The target was NTP pyrophosphohydrolase MazG-like domain-containing protein.

Target sequence: MNIREFQQMIRDIYFHRDSQRGLERTFLWFVEEVGELSEALRKGKKEDIEEEFADVFAWLVSLANLAGVDLEKAALKKYPNKCPYCGKNPCECKKE

Starting antibody Fv, with heavy (H:) and light (L:) chains each numbered sequentially: VH: EVKLEESGGGLVQPGGSMKLSCAASGFTFSQRAMDWVRQSPEKGLEWVAEIEGIYSNYAIHYAESVKGRFTVSRDDSKSSVYLQMNSLRAEDTGIYYCSGLLAKYWGQGTLVTVSA VL: QVVLTQSPGIMSASPGEKVTITCSASSSVKLMYWFQQKPGTSPKLWIYSTSNLASGVPARFRGSGSGTSYSLTISRMEAEDAATYYCQQLMYLPLTFGGGTKLEIK

Predicted structure:
């Protein structure tokens, strides 16, 4: 399954709820879920970390649907198998 | 610079109608939700209605106190949101604000007075 | 509907005094927003997402809390801080506000 297929799946499952919530409120829930991932990473329990990564990713994809963004296209445009700043893979930038 | 400006308020009798407008600038209006919020001495700040952006199919929500009497709409080509108020009651009296971008921006407000 | 209860409704503070305004939610809201309003003006976003100061807000202000209990604190009251402060939750419809706290300078 690629990113575009996952984005369509999340749209099929959740768009009826996400569209009622709207972009701004969905962003607030995404921020809250990022906080849950941070807590899971701090605690170190593998199963919880995996769940929170999945949840954060699903919320991000929902936001992309509400913003009219094709995530796979946008990601590949900026990151076409090389660093967008130095053009190398692996990245050879001297500072972040 | 983001700006919101309400207009259309005034004096109206109970049972009457009035349409408020809010002109917006400084952001990608069509994608963003817009809200109407009113303020009175008796009830303080009270959310009235919200209309979502184009990618949320312009979904609409109303406070229970105004459902069936008020209609929110938007015209993205004019960067404007509207509030049609029908069957007005004394308790609808207040200053009406439009707000957006997670309540970061508010207009100056427009006064609606419903009085016999 | 999530009911937000602010306390106190009205208070006075002398210059330099620490001020704490509370906002209690009838159920968990995750994030709290605070607004300052002076007479004749619209509300201004003051604190967003519980603890972040809006642009131009003096560093003497602090937001804190979680779950159902939130607060706005001024470490040292100044005359310009006299205003009405409102809390708001944006996580659930209908959107709801606290009743306001009028803060006066002594």

All structures and all effects on binding described here came from computation, not experiment.

The first design changed H:glutamate 52 to aspartate in CDR-H2 and underperformed the starting antibody in silico. H:Glu52 had rested against target Gly22, close to the like-charged target Glu24. With aspartate, the complex could not be modelled reliably. Since the charge was retained, the shorter reach may have been responsible, and the starting sequence was kept.

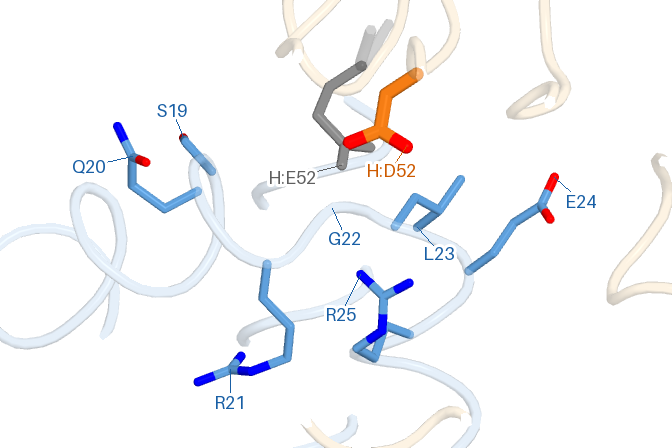
H:glutamate 52 to aspartate near target Gly22, Glu24 and Arg25, with the old side chain in gray, the new one in orange and target residues in blue. These views use one predicted model apiece and draw its polar contacts as dashes; a bond that most other predictions lack is treated as absent in the text.

Changing L:leucine 31 to phenylalanine in CDR-L1 together with L:leucine 90 to tyrosine in CDR-L3 improved predicted binding. Both leucines had contacted target Leu28. L:Phe31 kept that contact and extended to target Val31, while L:Tyr90 retained its backbone hydrogen bond to target Arg25 and lay against target Glu24, Arg25 and Leu28. H:Glu52 lost its contact with target Gly22. The larger rings probably covered this helical surface more fully, although their separate contributions were not resolved. Both changes were carried forward.

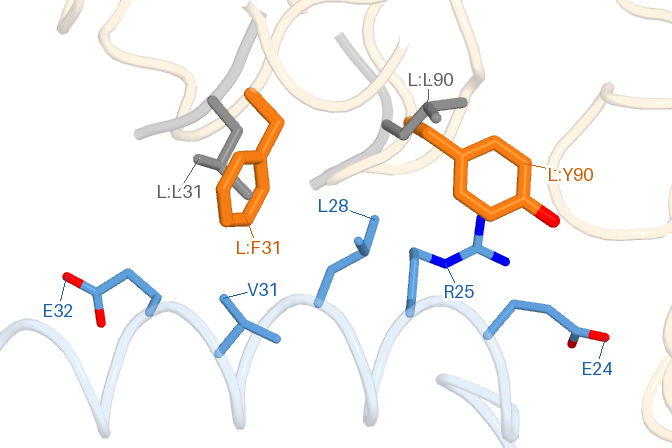
L:leucine 31 to phenylalanine and L:leucine 90 to tyrosine, with target Glu24, Arg25, Leu28, Val31 and Glu32.

The change of H:glutamate 50 to tyrosine in CDR-H2 was predicted to destabilize the complex severely relative to the best design so far. H:Glu50 had formed a salt bridge with target Arg25, and the variant yielded no dependable binding arrangement. A bulky neutral ring cannot balance the arginine's charge, which may explain the loss. Glutamate was retained.

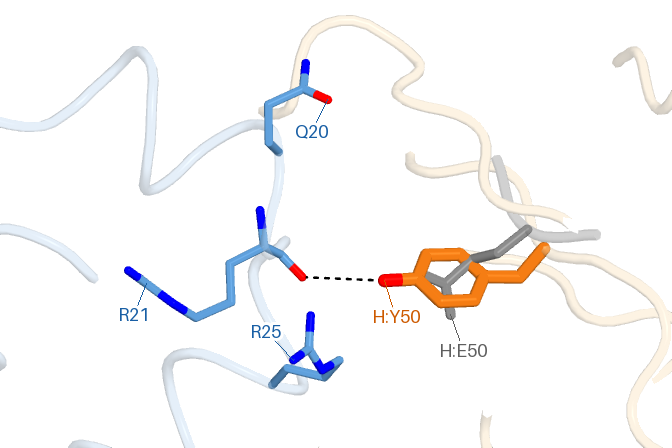
H:glutamate 50 to tyrosine, with target Gln20, Arg21 and Arg25.

With H:serine 56 changed to arginine in CDR-H2, predicted binding was greatly reduced. The small serine had sat against target Ser19, whereas the position of the arginine variant on the target was uncertain. A long, positive side chain may have been hard to accommodate in a region that includes target Arg17 and Arg21. The change was dropped.

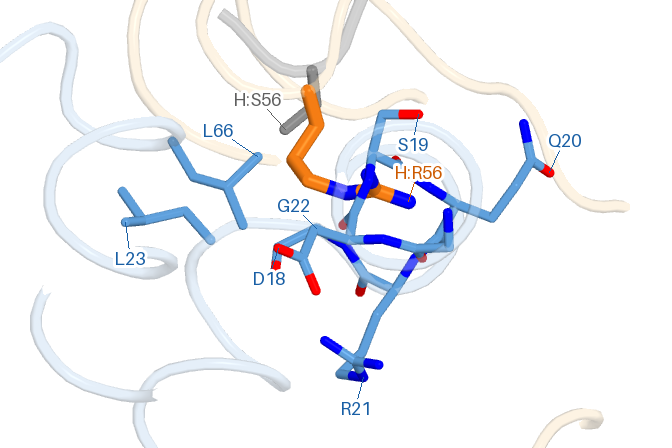
H:serine 56 to arginine, overlaid on the earlier design's pose, with target Arg17 to Leu23 and Leu66.

A design with L:tyrosine 33 changed to leucine in CDR-L1 underperformed the best design so far in silico. The tyrosine had only grazed target Leu28, and leucine made no consistent contact with the target. It was probably too short to bridge the gap, and tyrosine was kept.

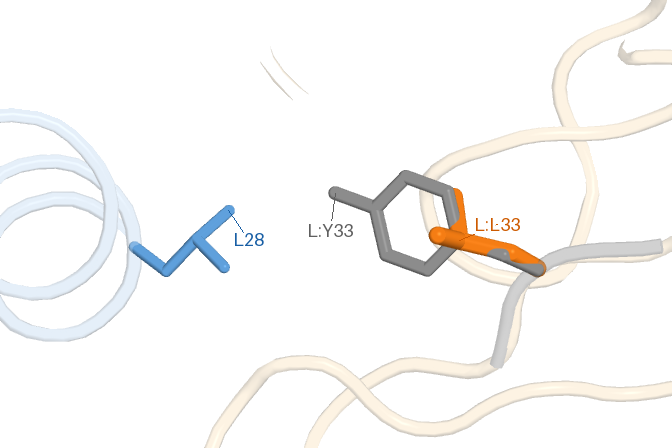
L:tyrosine 33 to leucine, with target Leu28.

Changing H:tyrosine 55 to phenylalanine in CDR-H2 left predicted binding essentially unchanged. Both rings lay against target Leu66, Ala67 and Gly68, where a helix gives way to a loop. The hydroxyl therefore appeared to add little, but removing it brought no advantage and the change was not adopted.

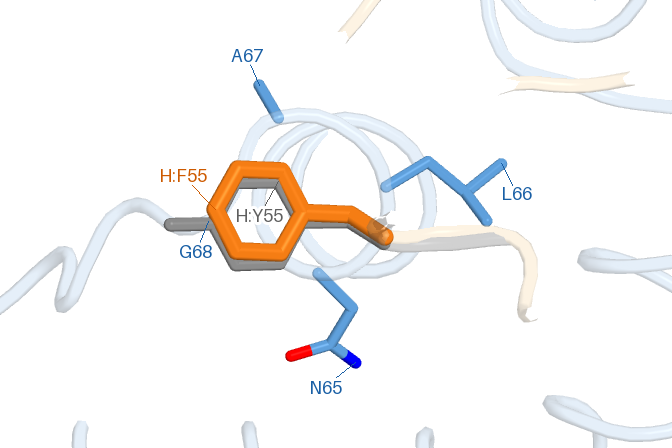
H:tyrosine 55 to phenylalanine, with target Asn65, Leu66, Ala67 and Gly68.

When H:glutamate 52 was changed to glutamine, the design performed about as well in silico as the best design so far. In that design, H:Glu52 formed a salt bridge with target Arg25 while remaining near target Glu24. Neutral glutamine gave up both the attraction and the repulsion and contacted target Gly22, and L:Phe31 gained a contact with target Glu32. The electrostatic effects may have cancelled. Taken with the aspartate result, this suggested that length mattered more than charge here. Glutamate stayed in place.

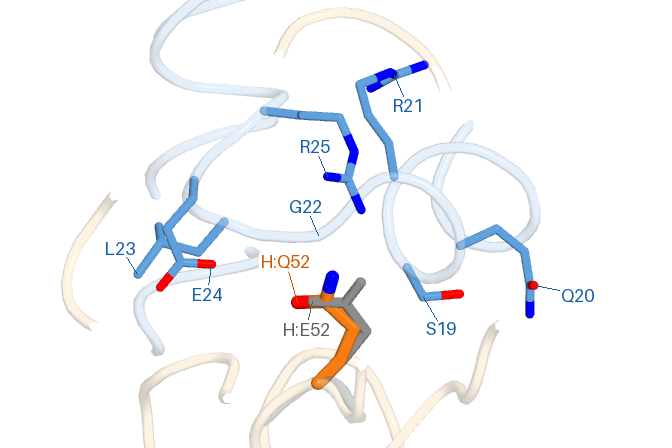
H:glutamate 52 to glutamine, with target Gly22, Glu24 and Arg25.

The next design combined H:tyrosine 55 to leucine with L:methionine 91 to tryptophan in CDR-L3, and the modelled interface deteriorated sharply. H:Tyr55 had covered target Leu66 to Gly68, and L:Met91 had rested on target Leu28 and Trp29. No reliable arrangement emerged for the variant. Loss of the flat ring, crowding by the rigid tryptophan, or both could have been responsible. Neither change was kept.

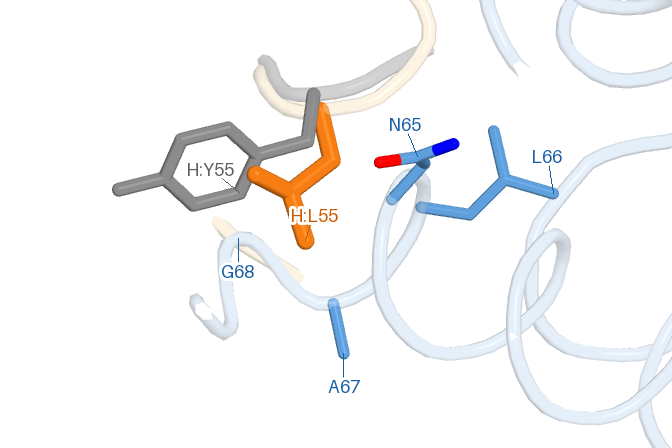
H:tyrosine 55 to leucine, overlaid on the earlier design's pose, with target Asn65 to Gly68.

The change of L:tyrosine 33 to phenylalanine was predicted to stabilize the complex. Tyrosine's marginal contact with target Leu28 became close packing, and L:Phe31 also reached target Glu32. Given the earlier result with leucine, this site seemed to favor the reach of an aromatic ring without a polar hydroxyl beside the hydrophobic target residue. This became the best design so far.

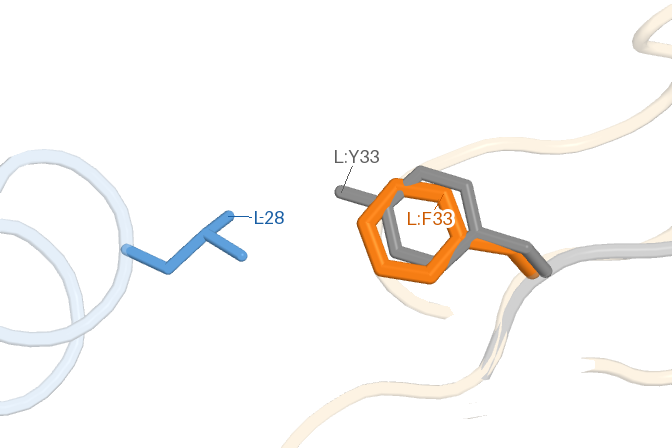
L:tyrosine 33 to phenylalanine, with target Leu28.

Changing L:leucine 95 to alanine in CDR-L3 was expected to reduce affinity. Leucine had made only slight contact with target Arg25, and alanine held no lasting contact. L:Tyr90 gained a hydrogen bond to target Arg25 but lost its packing against target Glu24 and Leu28, while H:Arg32 gained packing against target Glu24. The leucine may thus have helped to position the neighboring tyrosine, and it was retained.

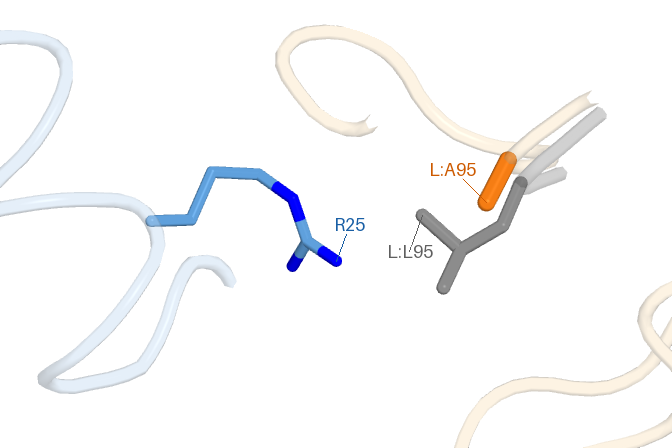
L:leucine 95 to alanine, with target Arg25.

A design with H:glutamine 31 changed to methionine in CDR-H1 outperformed the best design so far in silico. Glutamine had brushed target Leu23 and Ala67, whereas methionine settled against Ala67. H:Arg32 also gained packing against target Glu24. A flexible nonpolar side chain probably suited the alanine's methyl group better than an amide did. The change was carried forward.

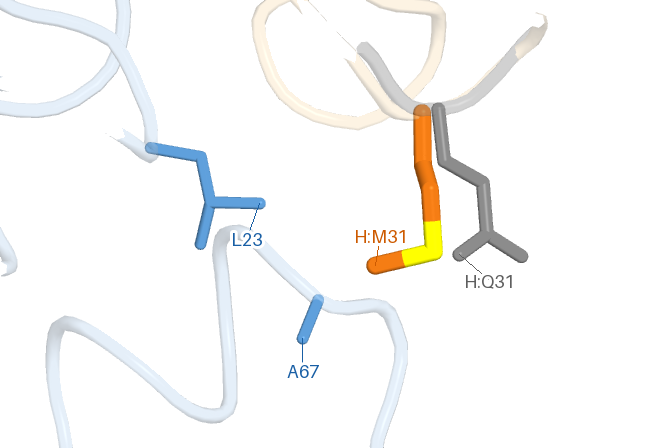
H:glutamine 31 to methionine, with target Leu23 and Ala67.

Predicted binding was reduced when L:lysine 30 to valine in CDR-L1 was paired with L:leucine 95 to phenylalanine. Valine preserved the lysine's contacts with target Trp29 and Glu32, and L:Phe95 pressed more closely on target Arg25, but L:Tyr90 no longer packed against target Leu28. That loss, or the removal of a positive charge near target Glu32, may have outweighed the added contact. The two changes could not be judged separately, and both were discarded.

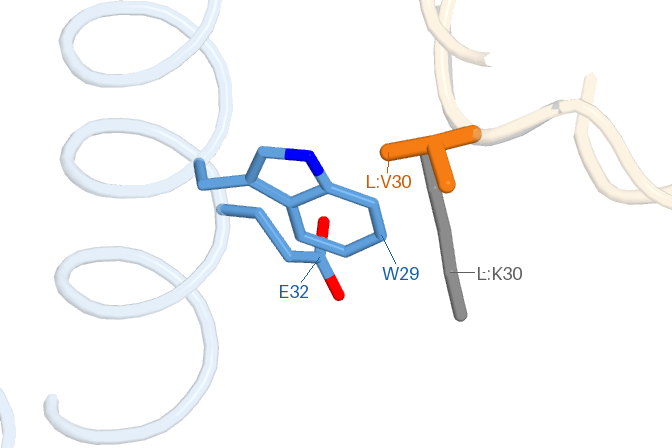
L:lysine 30 to valine, with target Trp29 and Glu32.

After a change of H:tyrosine 55 to tryptophan, the modelled interface deteriorated. Tryptophan still lay against target Leu66, Ala67 and Gly68, and L:Tyr90 gained a backbone hydrogen bond to target Arg25, so the contacts did not explain the result. A single six-membered ring may simply have fitted best, and tyrosine was kept.

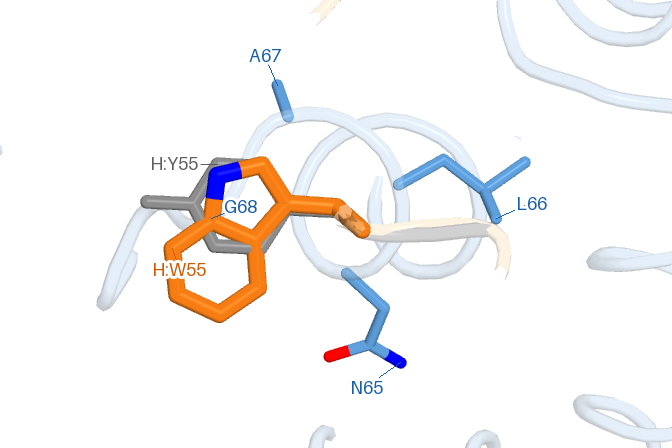
H:tyrosine 55 to tryptophan, with target Asn65, Leu66, Ala67 and Gly68.

Changing L:leucine 93 to asparagine in CDR-L3 was predicted to destabilize the complex. Leucine had packed against target Arg25, which asparagine scarcely reached. L:Tyr90 also lost its packing against that arginine, despite gaining a backbone hydrogen bond to it. Nonpolar contact with the arginine's long side chain appeared to matter, and leucine was retained.

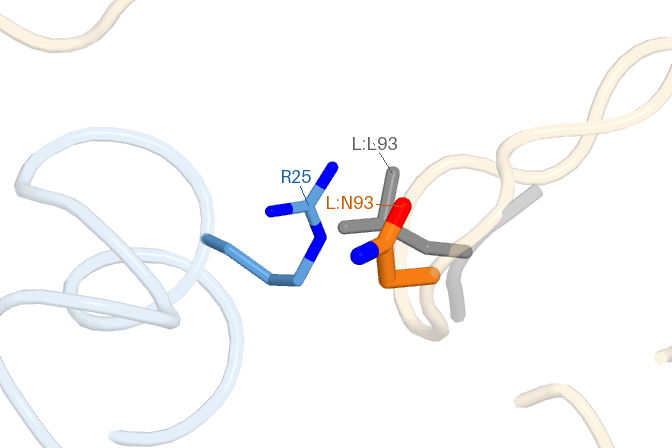
L:leucine 93 to asparagine, with target Arg25.

A design combining H:glutamate 52 to threonine with L:leucine 95 to tyrosine underperformed in silico. The short threonine made only glancing contact with target Ser19 and Gly22 and lacked the glutamate's salt bridge to target Arg25. L:Tyr95 packed against and hydrogen bonded to that arginine, and L:Met91 gained a backbone hydrogen bond to it, but the salt bridge from H:Glu50 was lost. The hydrogen bonds probably did not compensate for the lost charge pairing, though neither change could be blamed alone. Neither was kept.

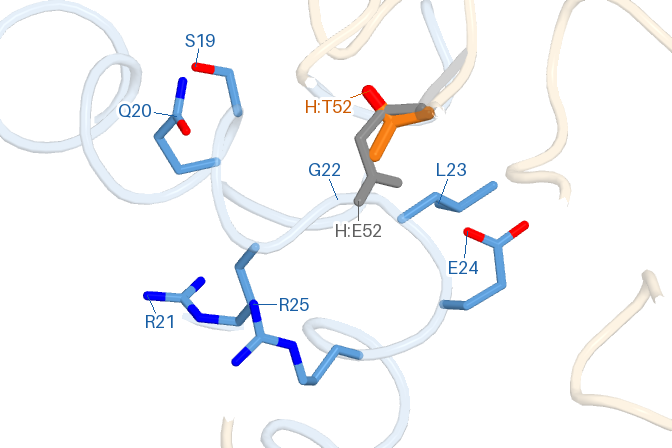
H:glutamate 52 to threonine, with target Ser19, Gly22, Glu24 and Arg25.

The best design overall carried H:glutamine 31 to methionine, L:leucine 31 to phenylalanine, L:tyrosine 33 to phenylalanine and L:leucine 90 to tyrosine. Its interface was modelled with confidence, and its predicted binding was greatly improved over that of the starting antibody.

Final sequence: VH: EVKLEESGGGLVQPGGSMKLSCAASGFTFSMRAMDWVRQSPEKGLEWVAEIEGIYSNYAIHYAESVKGRFTVSRDDSKSSVYLQMNSLRAEDTGIYYCSGLLAKYWGQGTLVTVSA VL: QVVLTQSPGIMSASPGEKVTITCSASSSVKFMFWFQQKPGTSPKLWIYSTSNLASGVPARFRGSGSGTSYSLTISRMEAEDAATYYCQQYMYLPLTFGGGTKLEIK

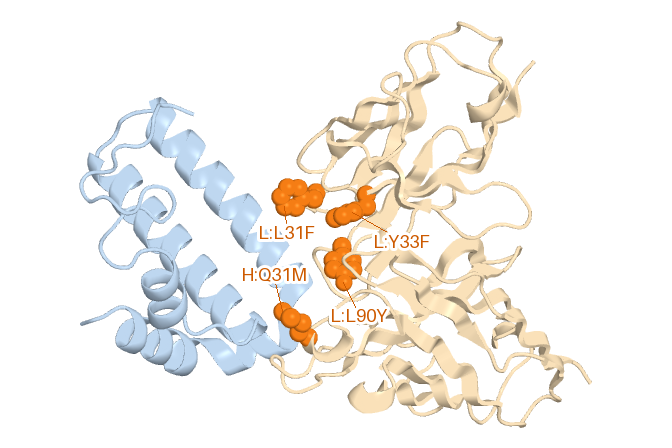
The whole final complex, with the target in pale blue, the binder in pale orange and side chains that differ from the start as orange spheres.

Overall, the predictions favored a binder that paired with the charges of target Glu24 and Arg25 and covered the hydrophobic surface around target Leu28. Target Glu24 was held by a salt bridge from H:Arg32 and a backbone hydrogen bond from H:Ala33, neither of which was varied. Target Arg25 was best served by H:Glu50, with leucines at L:93 and L:95 and a glutamate or glutamine at H:52. Around target Leu28, Trp29 and Val31, the preferred set was L:Phe31, L:Phe33 and L:Tyr90 alongside the original L:Met91. Near target Ala67, the models favored methionine at H:31 and tyrosine or phenylalanine at H:55. They argued against giving up the H:Glu50 salt bridge, shortening H:52, L:33 or L:95, making L:93 polar, and introducing arginine at H:56 or tryptophan at H:55.